The target is a bacterial peptidyl-prolyl cis-trans isomerase, an enzyme that speeds rotation about the peptide bond preceding proline. The site is an aromatic pocket rimmed by loops and charged side chains, and the binder, an 82-residue helical miniprotein, lays a loop across it.

Target sequence: MKKFLVFLSTLFFASASHAEVVKTPTGLKYDNTVVGTGAEATPGQKVTVHYTGWLDQEGNKGVKFDSSVDRGTPFVFPLGAGRVIKGWDEGVAGMKEGGKRTLYIPAELGYGARGAGGAIPPNADLIFDVELIKVG

Starting binder: MRVEDLSPEEQEAIARIAYAVYKAHPGESPERLARRAAREARRAVRRGAGEIAGLPFSPEAVEDFKRTHPSFYRRFLEELRR

Modelled complex:
């Protein structure tokens, strides 16, 4: 009589919490590092954020070029109005108050071939950490 | 500090700073904002080009600000000279 050996393998996923990296059709990528619980940021609204920006060095934060946190003054802009780089208008939309995102912004959604002053070279990809403080 | 003595990169940087300060303090008088912006601009120029406040603003927004707020920008430049 042949014995049936049923091997019940229980697969436990002991994986680190994966960042919820979202890739959009424009080439923007973002990670909701903290999901907010307050009001949602939508185009047409004024938003108040704190941010820090770095050059993207192969997916890693490189040279820091700007920080509202270091200045102690929040950054305020009208969302979806072209008053900020395209990666911000897209990447801040849908955040909720108290939320934090890391934005991975390809150069074409940033400063493109022009760059910006001496701080952003031509064709630079950017990384921003953004905290949404307030909507409206 | 005189704007004509600044490099083109420094001139762009101080314009971004002026706009960033203007947007961050909507309840302050133009005189106080101009003084605050001048302090921040001097600090940024002395530190060099490694860090520029208000970079997330598009270049178009900064140029529009200068054109649509010429009296404030003139006051900012006057304060910067002091």
């Amino acid at each position: 009589m042949k014995k049936f050996l049923v091997f019940l393998s229980t697969l436990f996923f002991a994986s680190a919490s994966h960042a919820e990296v979202v890739k959009t059709p424009t080439g923007l990528k973002y990670d909701n590092t903290v999901v907010g619980t307050g009001a949602e940021a939508t185009p047409g609204q004024k938003v108040t954020v704190h941010y820090t920006g770095w050059l993207d060095q192969e997916g890693n934060k490189g040279v820091k070029f700007d920080s509202s946190v270091d200045r102690g003054t929040p950054f305020v802009f009208p969302l979806g109005a072209g008053r900020v780089i395209k990666g911000w208008d897209e990447g801040v939309a849908g955040m909720k108050e108290g939320g934090k995102r890391t934005l991975y912004i390809p150069a074409e959604l940033g400063y493109g071939a022009r760059g910006a002053g001496g701080a952003i070279p031509p064709n630079a990809d950017l990384i921003f950490d953004v905290e949404l403080i307030k909507v409206g | 500090m005189r704007v004509e003595d600044l490099s083109p990169e420094e001139q762009e940087a101080i314009a971004r700073i002026a706009y960033a300060v203007y947007k961050a303090h909507p309840g302050e008088s133009p005189e106080r904002l101009a003084r605050r912006a001048a302090r921040e601009a001097r600090r940024a120029v002395r530190r060099g080009a490694g860090e520029i406040a208000g970079l997330p603003f598009s270049p178009e927004a900064v140029e529009d600000f200068k054109r649509t707020h010429p009296s404030f920008y003139r006051r900012f430049l006057e304060e910067l000279r002091r």

Every structure and outcome here is a computer prediction of binding, not a measurement. Replacements are always made in the binder, and each variant is built on the running best and compared with it.

## Variant 1: position 55

What does leucine 55 to proline do? This loop leucine packs against the target's Phe65, Asp66 and Ile120, while its backbone hydrogen-bonds to Asp66 and Tyr111.

Prediction: Computed binding goes up sharply, and this becomes the running best. Pro55 trades those contacts for the target's Arg71 and Phe75, and binder Ile17 and Glu40 gain contacts too. The ring may stiffen the loop in a shape that suits the pocket.

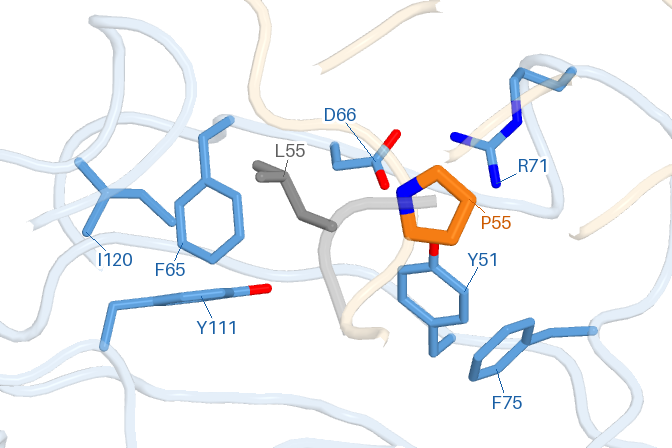
Leucine 55 to proline near the target's Phe65, Asp66, Arg71 and Phe75, with the old side chain gray, the new one orange and target residues blue. Throughout, dashed lines are the polar contacts of just the one model drawn; the text follows the consensus of the predictions, so the two can differ.

## Variant 2: position 24

How does alanine 24 to leucine fare? The alanine, in the first helix, grazes the target's Thr73, Pro74 and Val76.

Prediction: The replacement is predicted to be neutral and is not kept. Leu24 reaches the target's Arg71, but binder Ile17 and Glu40 lose contacts with that arginine, so the effects may cancel.

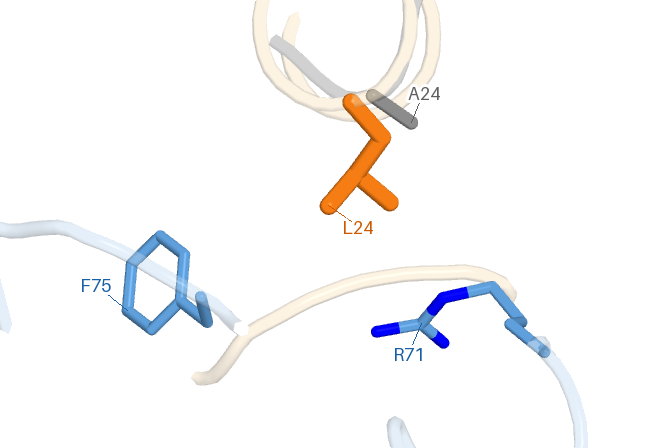
Alanine 24 to leucine, with the target's Arg71 and Phe75.

## Variant 3: positions 24, 51 and 56

What follows from alanine 24 to valine, glutamate 51 to aspartate and proline 56 to glutamate? The first two hardly touch the target. Pro56 sits among the target's Tyr51, Phe75, Ile85 and Trp88, with a backbone hydrogen bond to Ile85.

Prediction: The variant ranks far lower, and the model cannot place it reliably. A charge in the aromatic pocket is the likeliest cause, though it is not tested alone.

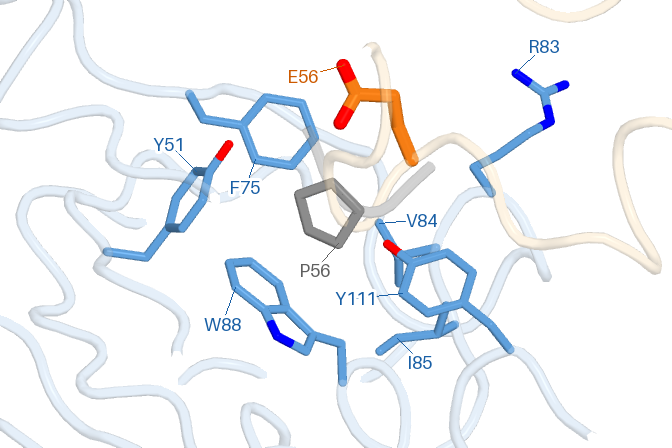
Proline 56 to glutamate, with the target's Tyr51, Phe75, Ile85 and Trp88.

## Variant 4: positions 16, 51 and 55

What about arginine 16 to glutamine, glutamate 51 to serine and proline 55 to alanine? Arg16 hydrogen-bonds to the target's Tyr111, near the like-charged Arg114. Glu51 makes little contact, and Pro55 rests on the target's Arg71 and Phe75.

Prediction: The model finds binding much less likely and settles on no convincing arrangement. Losing the proline ring is a plausible reason, but the three effects cannot be separated.

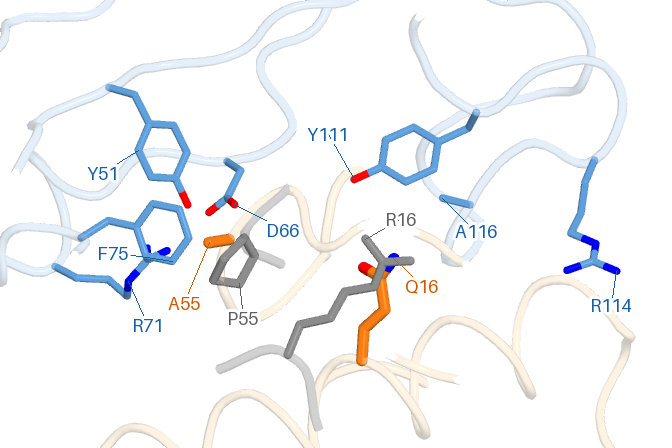
Proline 55 to alanine and arginine 16 to glutamine, with the target's Arg71, Phe75, Tyr111 and Arg114.

## Variant 5: position 54

What is the effect of glycine 54 to leucine? This loop glycine lightly touches the target's Tyr51 and Asp66.

Prediction: Computed binding drops steeply, leaving no trustworthy model of the complex. The loop may need glycine's small size or its backbone freedom.

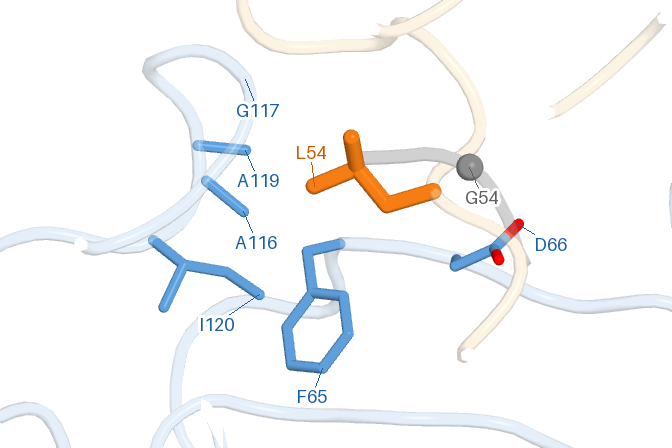
Glycine 54 to leucine, with the target's Phe65, Asp66 and Ile120.

## Variant 6: positions 16, 20, 40 and 59

How do arginine 16 to valine, alanine 20 to lysine, glutamate 40 to glutamine and proline 59 to asparagine combine? On the target, Arg16 bonds to Tyr111, Ala20 brushes Thr73 and Phe75, Glu40 pairs with Arg71 and bonds to Thr73, and Pro59 meets Arg114.

Prediction: The variant ranks about level and is set aside. Of the four, only Asn59 keeps a steady contact. The binder shifts, and new loop backbone hydrogen bonds to the target's Tyr51, Asp66 and Tyr111 may compensate.

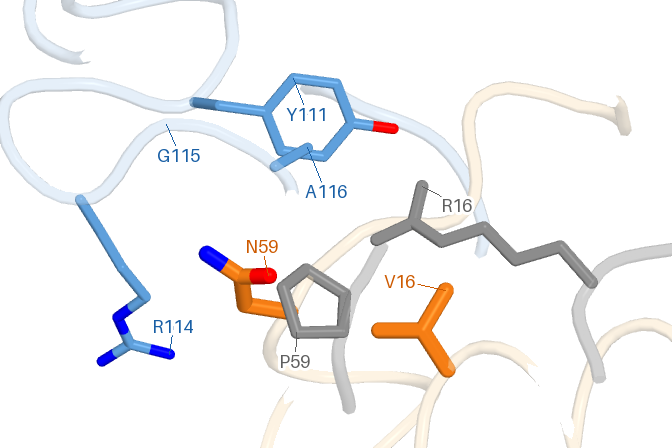
Proline 59 to asparagine and arginine 16 to valine, with the target's Tyr111 and Arg114.

## Variant 7: positions 12, 40, 61 and 64

What comes of glutamate 12 to arginine, glutamate 40 to glutamine, alanine 61 to threonine and aspartate 64 to glutamate? The three acids form salt bridges with the target's Arg114, Arg71 and Arg83 respectively, and Ala61 lies against Arg83.

Prediction: The set is predicted to be deleterious. Arg12 and Thr61 find hydrogen bonds to the target's backbone, but all three bridges vanish and Arg12 sits beside the target's Arg114. A poorer charge match probably contributes.

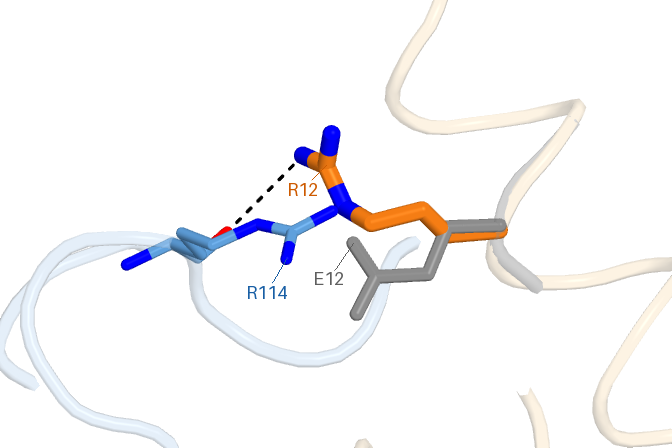
Glutamate 12 to arginine, with the target's Arg114.

## Variant 8: position 53

How does the model treat alanine 53 to leucine? This loop alanine nestles against the target's Phe65 and Ile120.

Prediction: The variant ranks much lower. Leu53 only skims the target's Phe65 and Asp66, and binder Glu40 loses its salt bridge. The niche seems too small for leucine.

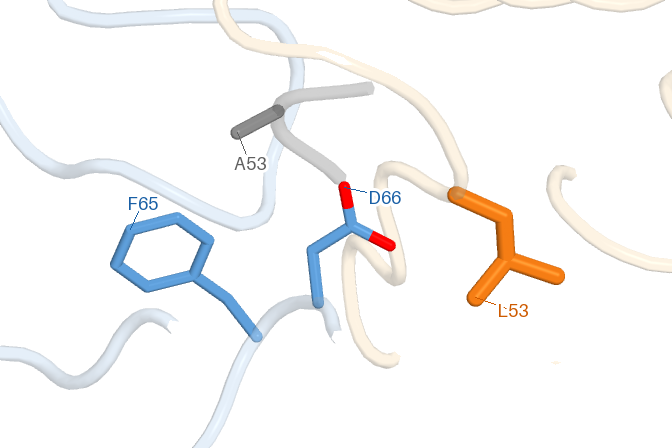
Alanine 53 to leucine, with the target's Phe65 and Asp66.

## Variant 9: position 24

What happens with alanine 24 to tryptophan? The alanine lies just within reach of the target's Thr73, Pro74 and Val76.

Prediction: Computed binding goes far down. Trp24 contacts the target's Arg71, which loses its bridge to binder Glu40. Leucine does the same without penalty, so these contacts do not explain the drop; tryptophan's bulk might.

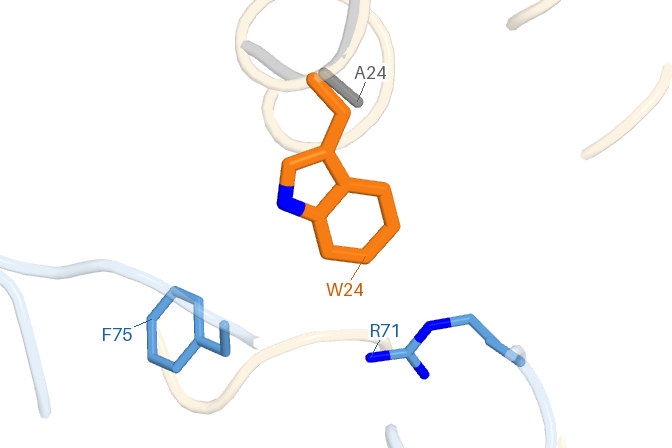
Alanine 24 to tryptophan, with the target's Arg71 and Phe75.

## Variant 10: positions 19, 23 and 49

Where do tyrosine 19 to phenylalanine, lysine 23 to methionine and alanine 49 to serine lead? Tyr19 hydrogen-bonds to the target's Arg83, Lys23 grazes the target's Val76, and Ala49 has no lasting contact.

Prediction: The set is predicted to be beneficial and becomes the running best. Phe19 gives up the hydrogen bond, Ser49 stays clear, and Met23 packs against the target's Val76. A nonpolar partner may suit that valine, though no single replacement can be credited.

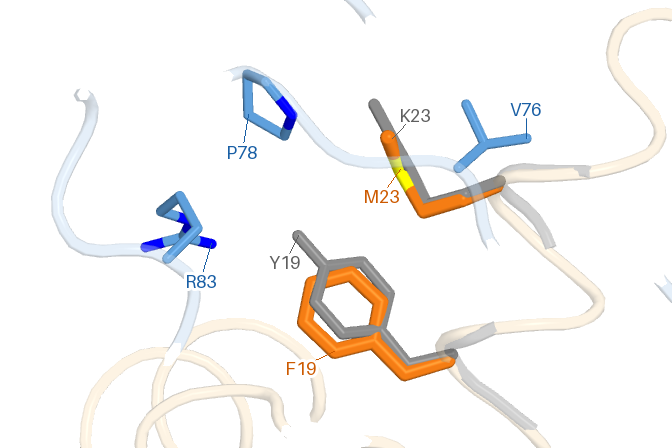
Lysine 23 to methionine and tyrosine 19 to phenylalanine, with the target's Val76, Pro78 and Arg83.

## Variant 11: positions 10, 11, 40 and 59

What do glutamate 10 to glutamine, glutamine 11 to leucine, glutamate 40 to isoleucine and proline 59 to alanine do together? The first two have no steady target contact. Glu40 engages the target's Arg71 and Thr73, and Pro59 leans on the target's Arg114.

Prediction: Binding is more likely, by the model, and all four carry forward. Ile40 packs against the target's Arg71, while Ala59 hardly reaches Arg114. Nonpolar contact with the arginine may stand in for the salt bridge, but its share of the gain is unknown.

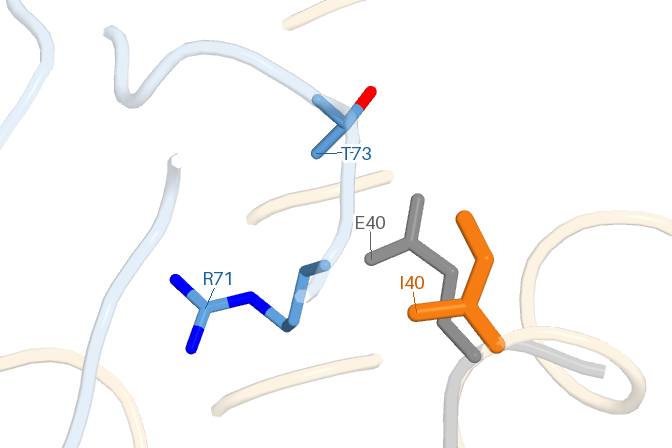
Glutamate 40 to isoleucine, with the target's Arg71 and Thr73.

## Variant 12: position 52

How does isoleucine 52 to leucine compare? The isoleucine makes slight contact with the target's Phe65 and Ala119.

Prediction: Computed binding holds steady, and the running best stays. Leu52 is similarly peripheral, which probably makes the two isomers interchangeable.

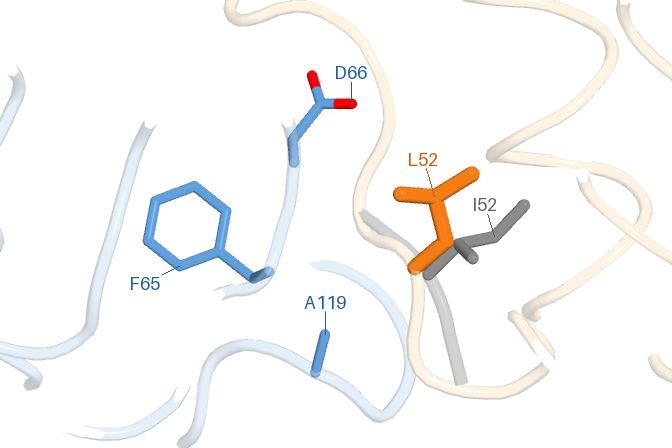
Isoleucine 52 to leucine, with the target's Phe65, Asp66 and Ala119.

## Variant 13: position 54

What does glycine 54 to asparagine bring? The glycine now brushes the target's Tyr51, Asp66 and Tyr111.

Prediction: The variant ranks lower. Asn54 hydrogen-bonds to the target's Asp66 and Ala116, but binder Ala53 leaves its niche and Ile17 loses the target's Arg71. The new bonds seem to cost the loop its fit.

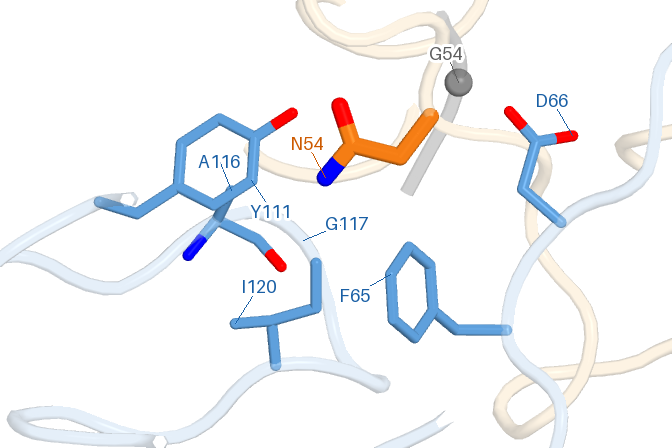
Glycine 54 to asparagine, with the target's Asp66, Tyr111 and Ala116.

## Variant 14: positions 24, 51 and 55

How do alanine 24 to serine, glutamate 51 to aspartate and proline 55 to alanine fare? Ala24 and Glu51 only skirt the target, while Pro55 contacts the target's Arg71 and Phe75.

Prediction: The combination is predicted to be strongly deleterious. Ser24 bonds to the backbone of the target's Pro74, Asp51 nears the target's like-charged Asp70, and Ala55 keeps only Phe75. Binder Pro56 and Ser58 also lose packing. The missing ring is again a suspect, as is charge repulsion.

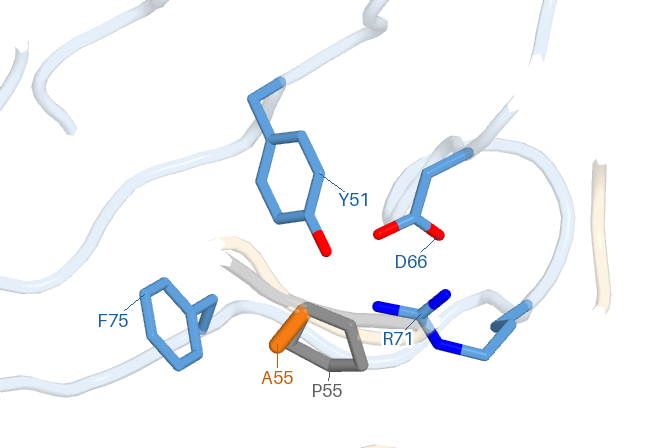
Proline 55 to alanine, with the target's Arg71 and Phe75.

## Variant 15: position 16

What results from arginine 16 to glycine? In the running best, this arginine only grazes the target's Tyr111.

Prediction: The replacement is predicted to be neutral and is not adopted. Gly16 has no steady contact, suggesting that the arginine adds little here.

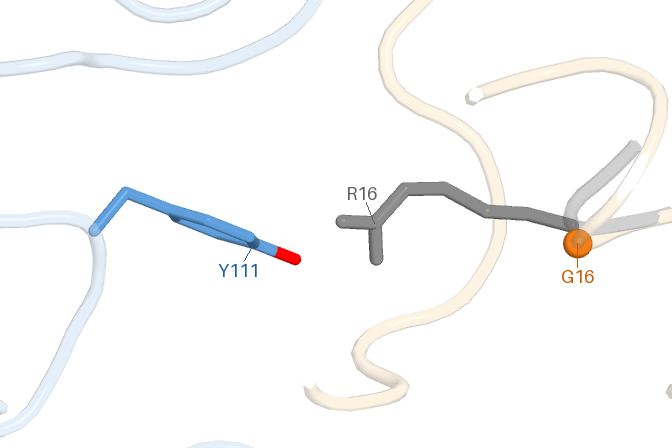
Arginine 16 to glycine, with the target's Tyr111.

## Variant 16: position 54

What about glycine 54 to phenylalanine? The glycine sits lightly against the target's Tyr51, Asp66 and Tyr111.

Prediction: Computed binding goes down. Phe54 packs against the target's Tyr111, Ala116, Ala119 and Ile120, yet binder Ala53 and Ile17 lose their contacts, as with asparagine. Three different side chains now rank below glycine, which points to a need for its backbone freedom.

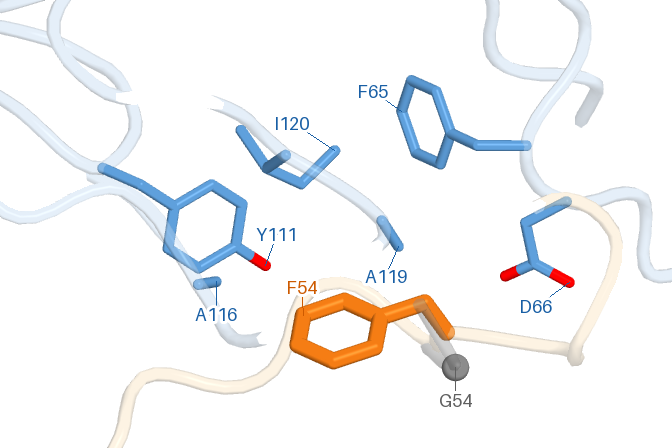
Glycine 54 to phenylalanine, with the target's Tyr111, Ala116, Ala119 and Ile120.

## Variant 17: position 55

What does proline 55 to valine do? The ring rests against the target's Arg71 and Phe75.

Prediction: The variant is far less likely to bind, by the model. Val55 keeps the target's Phe75 and gains a backbone bond to Asp66, but loses Arg71, and binder Ile17 and Ala53 lose their packing. This single replacement suggests that the ring matters more than nonpolar character alone.

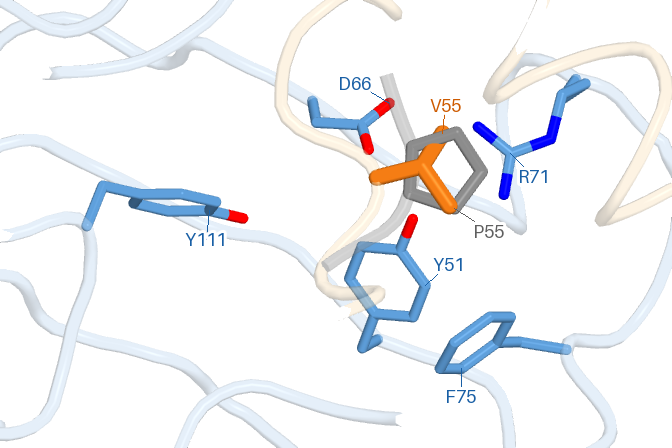
Proline 55 to valine, with the target's Asp66, Arg71 and Phe75.

## Variant 18: positions 19, 23 and 47

What follows from phenylalanine 19 to histidine, methionine 23 to phenylalanine and arginine 47 to leucine? On the target, Phe19 skims Arg83, Met23 now only brushes Val76 and Pro78, and Arg47 hydrogen-bonds to the backbone of Asp70.

Prediction: The variant ranks far lower. His19 and Leu47 have no steady contact, and Phe23 hardly reaches the target's Val76. Losing the Arg47 bond may matter, but it is not isolated.

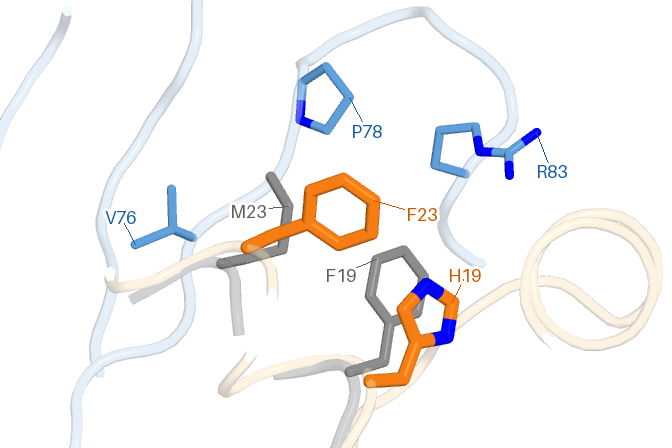
Methionine 23 to phenylalanine and phenylalanine 19 to histidine, with the target's Val76, Pro78 and Arg83.

## What this target wants

The best design is variant 11, which also carries the replacements of variants 1 and 10. It ranks far above the start, with a confidently predicted interface.

Final binder: MRVEDLSPEQLEAIARIAFAVYMAHPGESPERLARRAARIARRAVRRGSGEIAGPPFSAEAVEDFKRTHPSFYRRFLEELRR

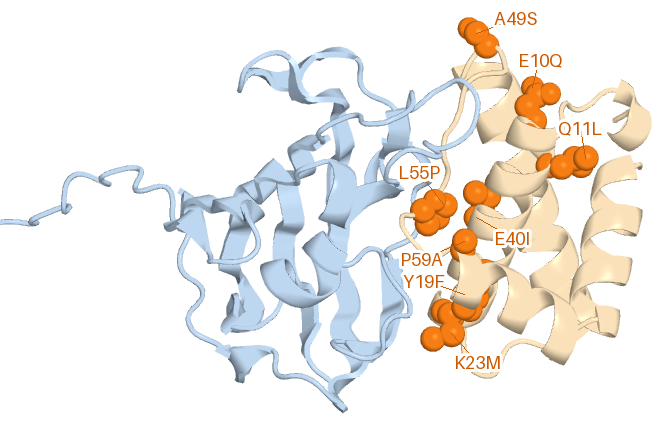
The final complex, with the target pale blue, the binder pale orange and side chains that differ from the start as orange spheres.

The predictions favor a binder loop with a small Ala53 against the target's Phe65 and Ile120, glycine at 54, and proline at 55 against the target's Arg71 and Phe75. Binder Pro56 fills the aromatic pocket, Phe57 packs against the target's Phe75, and Ser58 bonds to the backbone of the target's Gly82 and Arg83. Positions 57 and 58 are never varied.

Around the loop, the favored design sets nonpolar Ile17 and Ile40 against the target's Arg71, Ala61 and acidic Asp64 against its Arg83, and Arg47 against its Asp70 backbone. Evidence for these comes only from contacts or grouped replacements. Binder positions 16 and 52 tolerate the single changes tried.

The predictions argue against replacing Gly54 or Pro55, enlarging Ala53, placing tryptophan at 24 and, less certainly, putting a charge at 56. Extra contacts do not raise computed binding when they come at the expense of the loop's fit.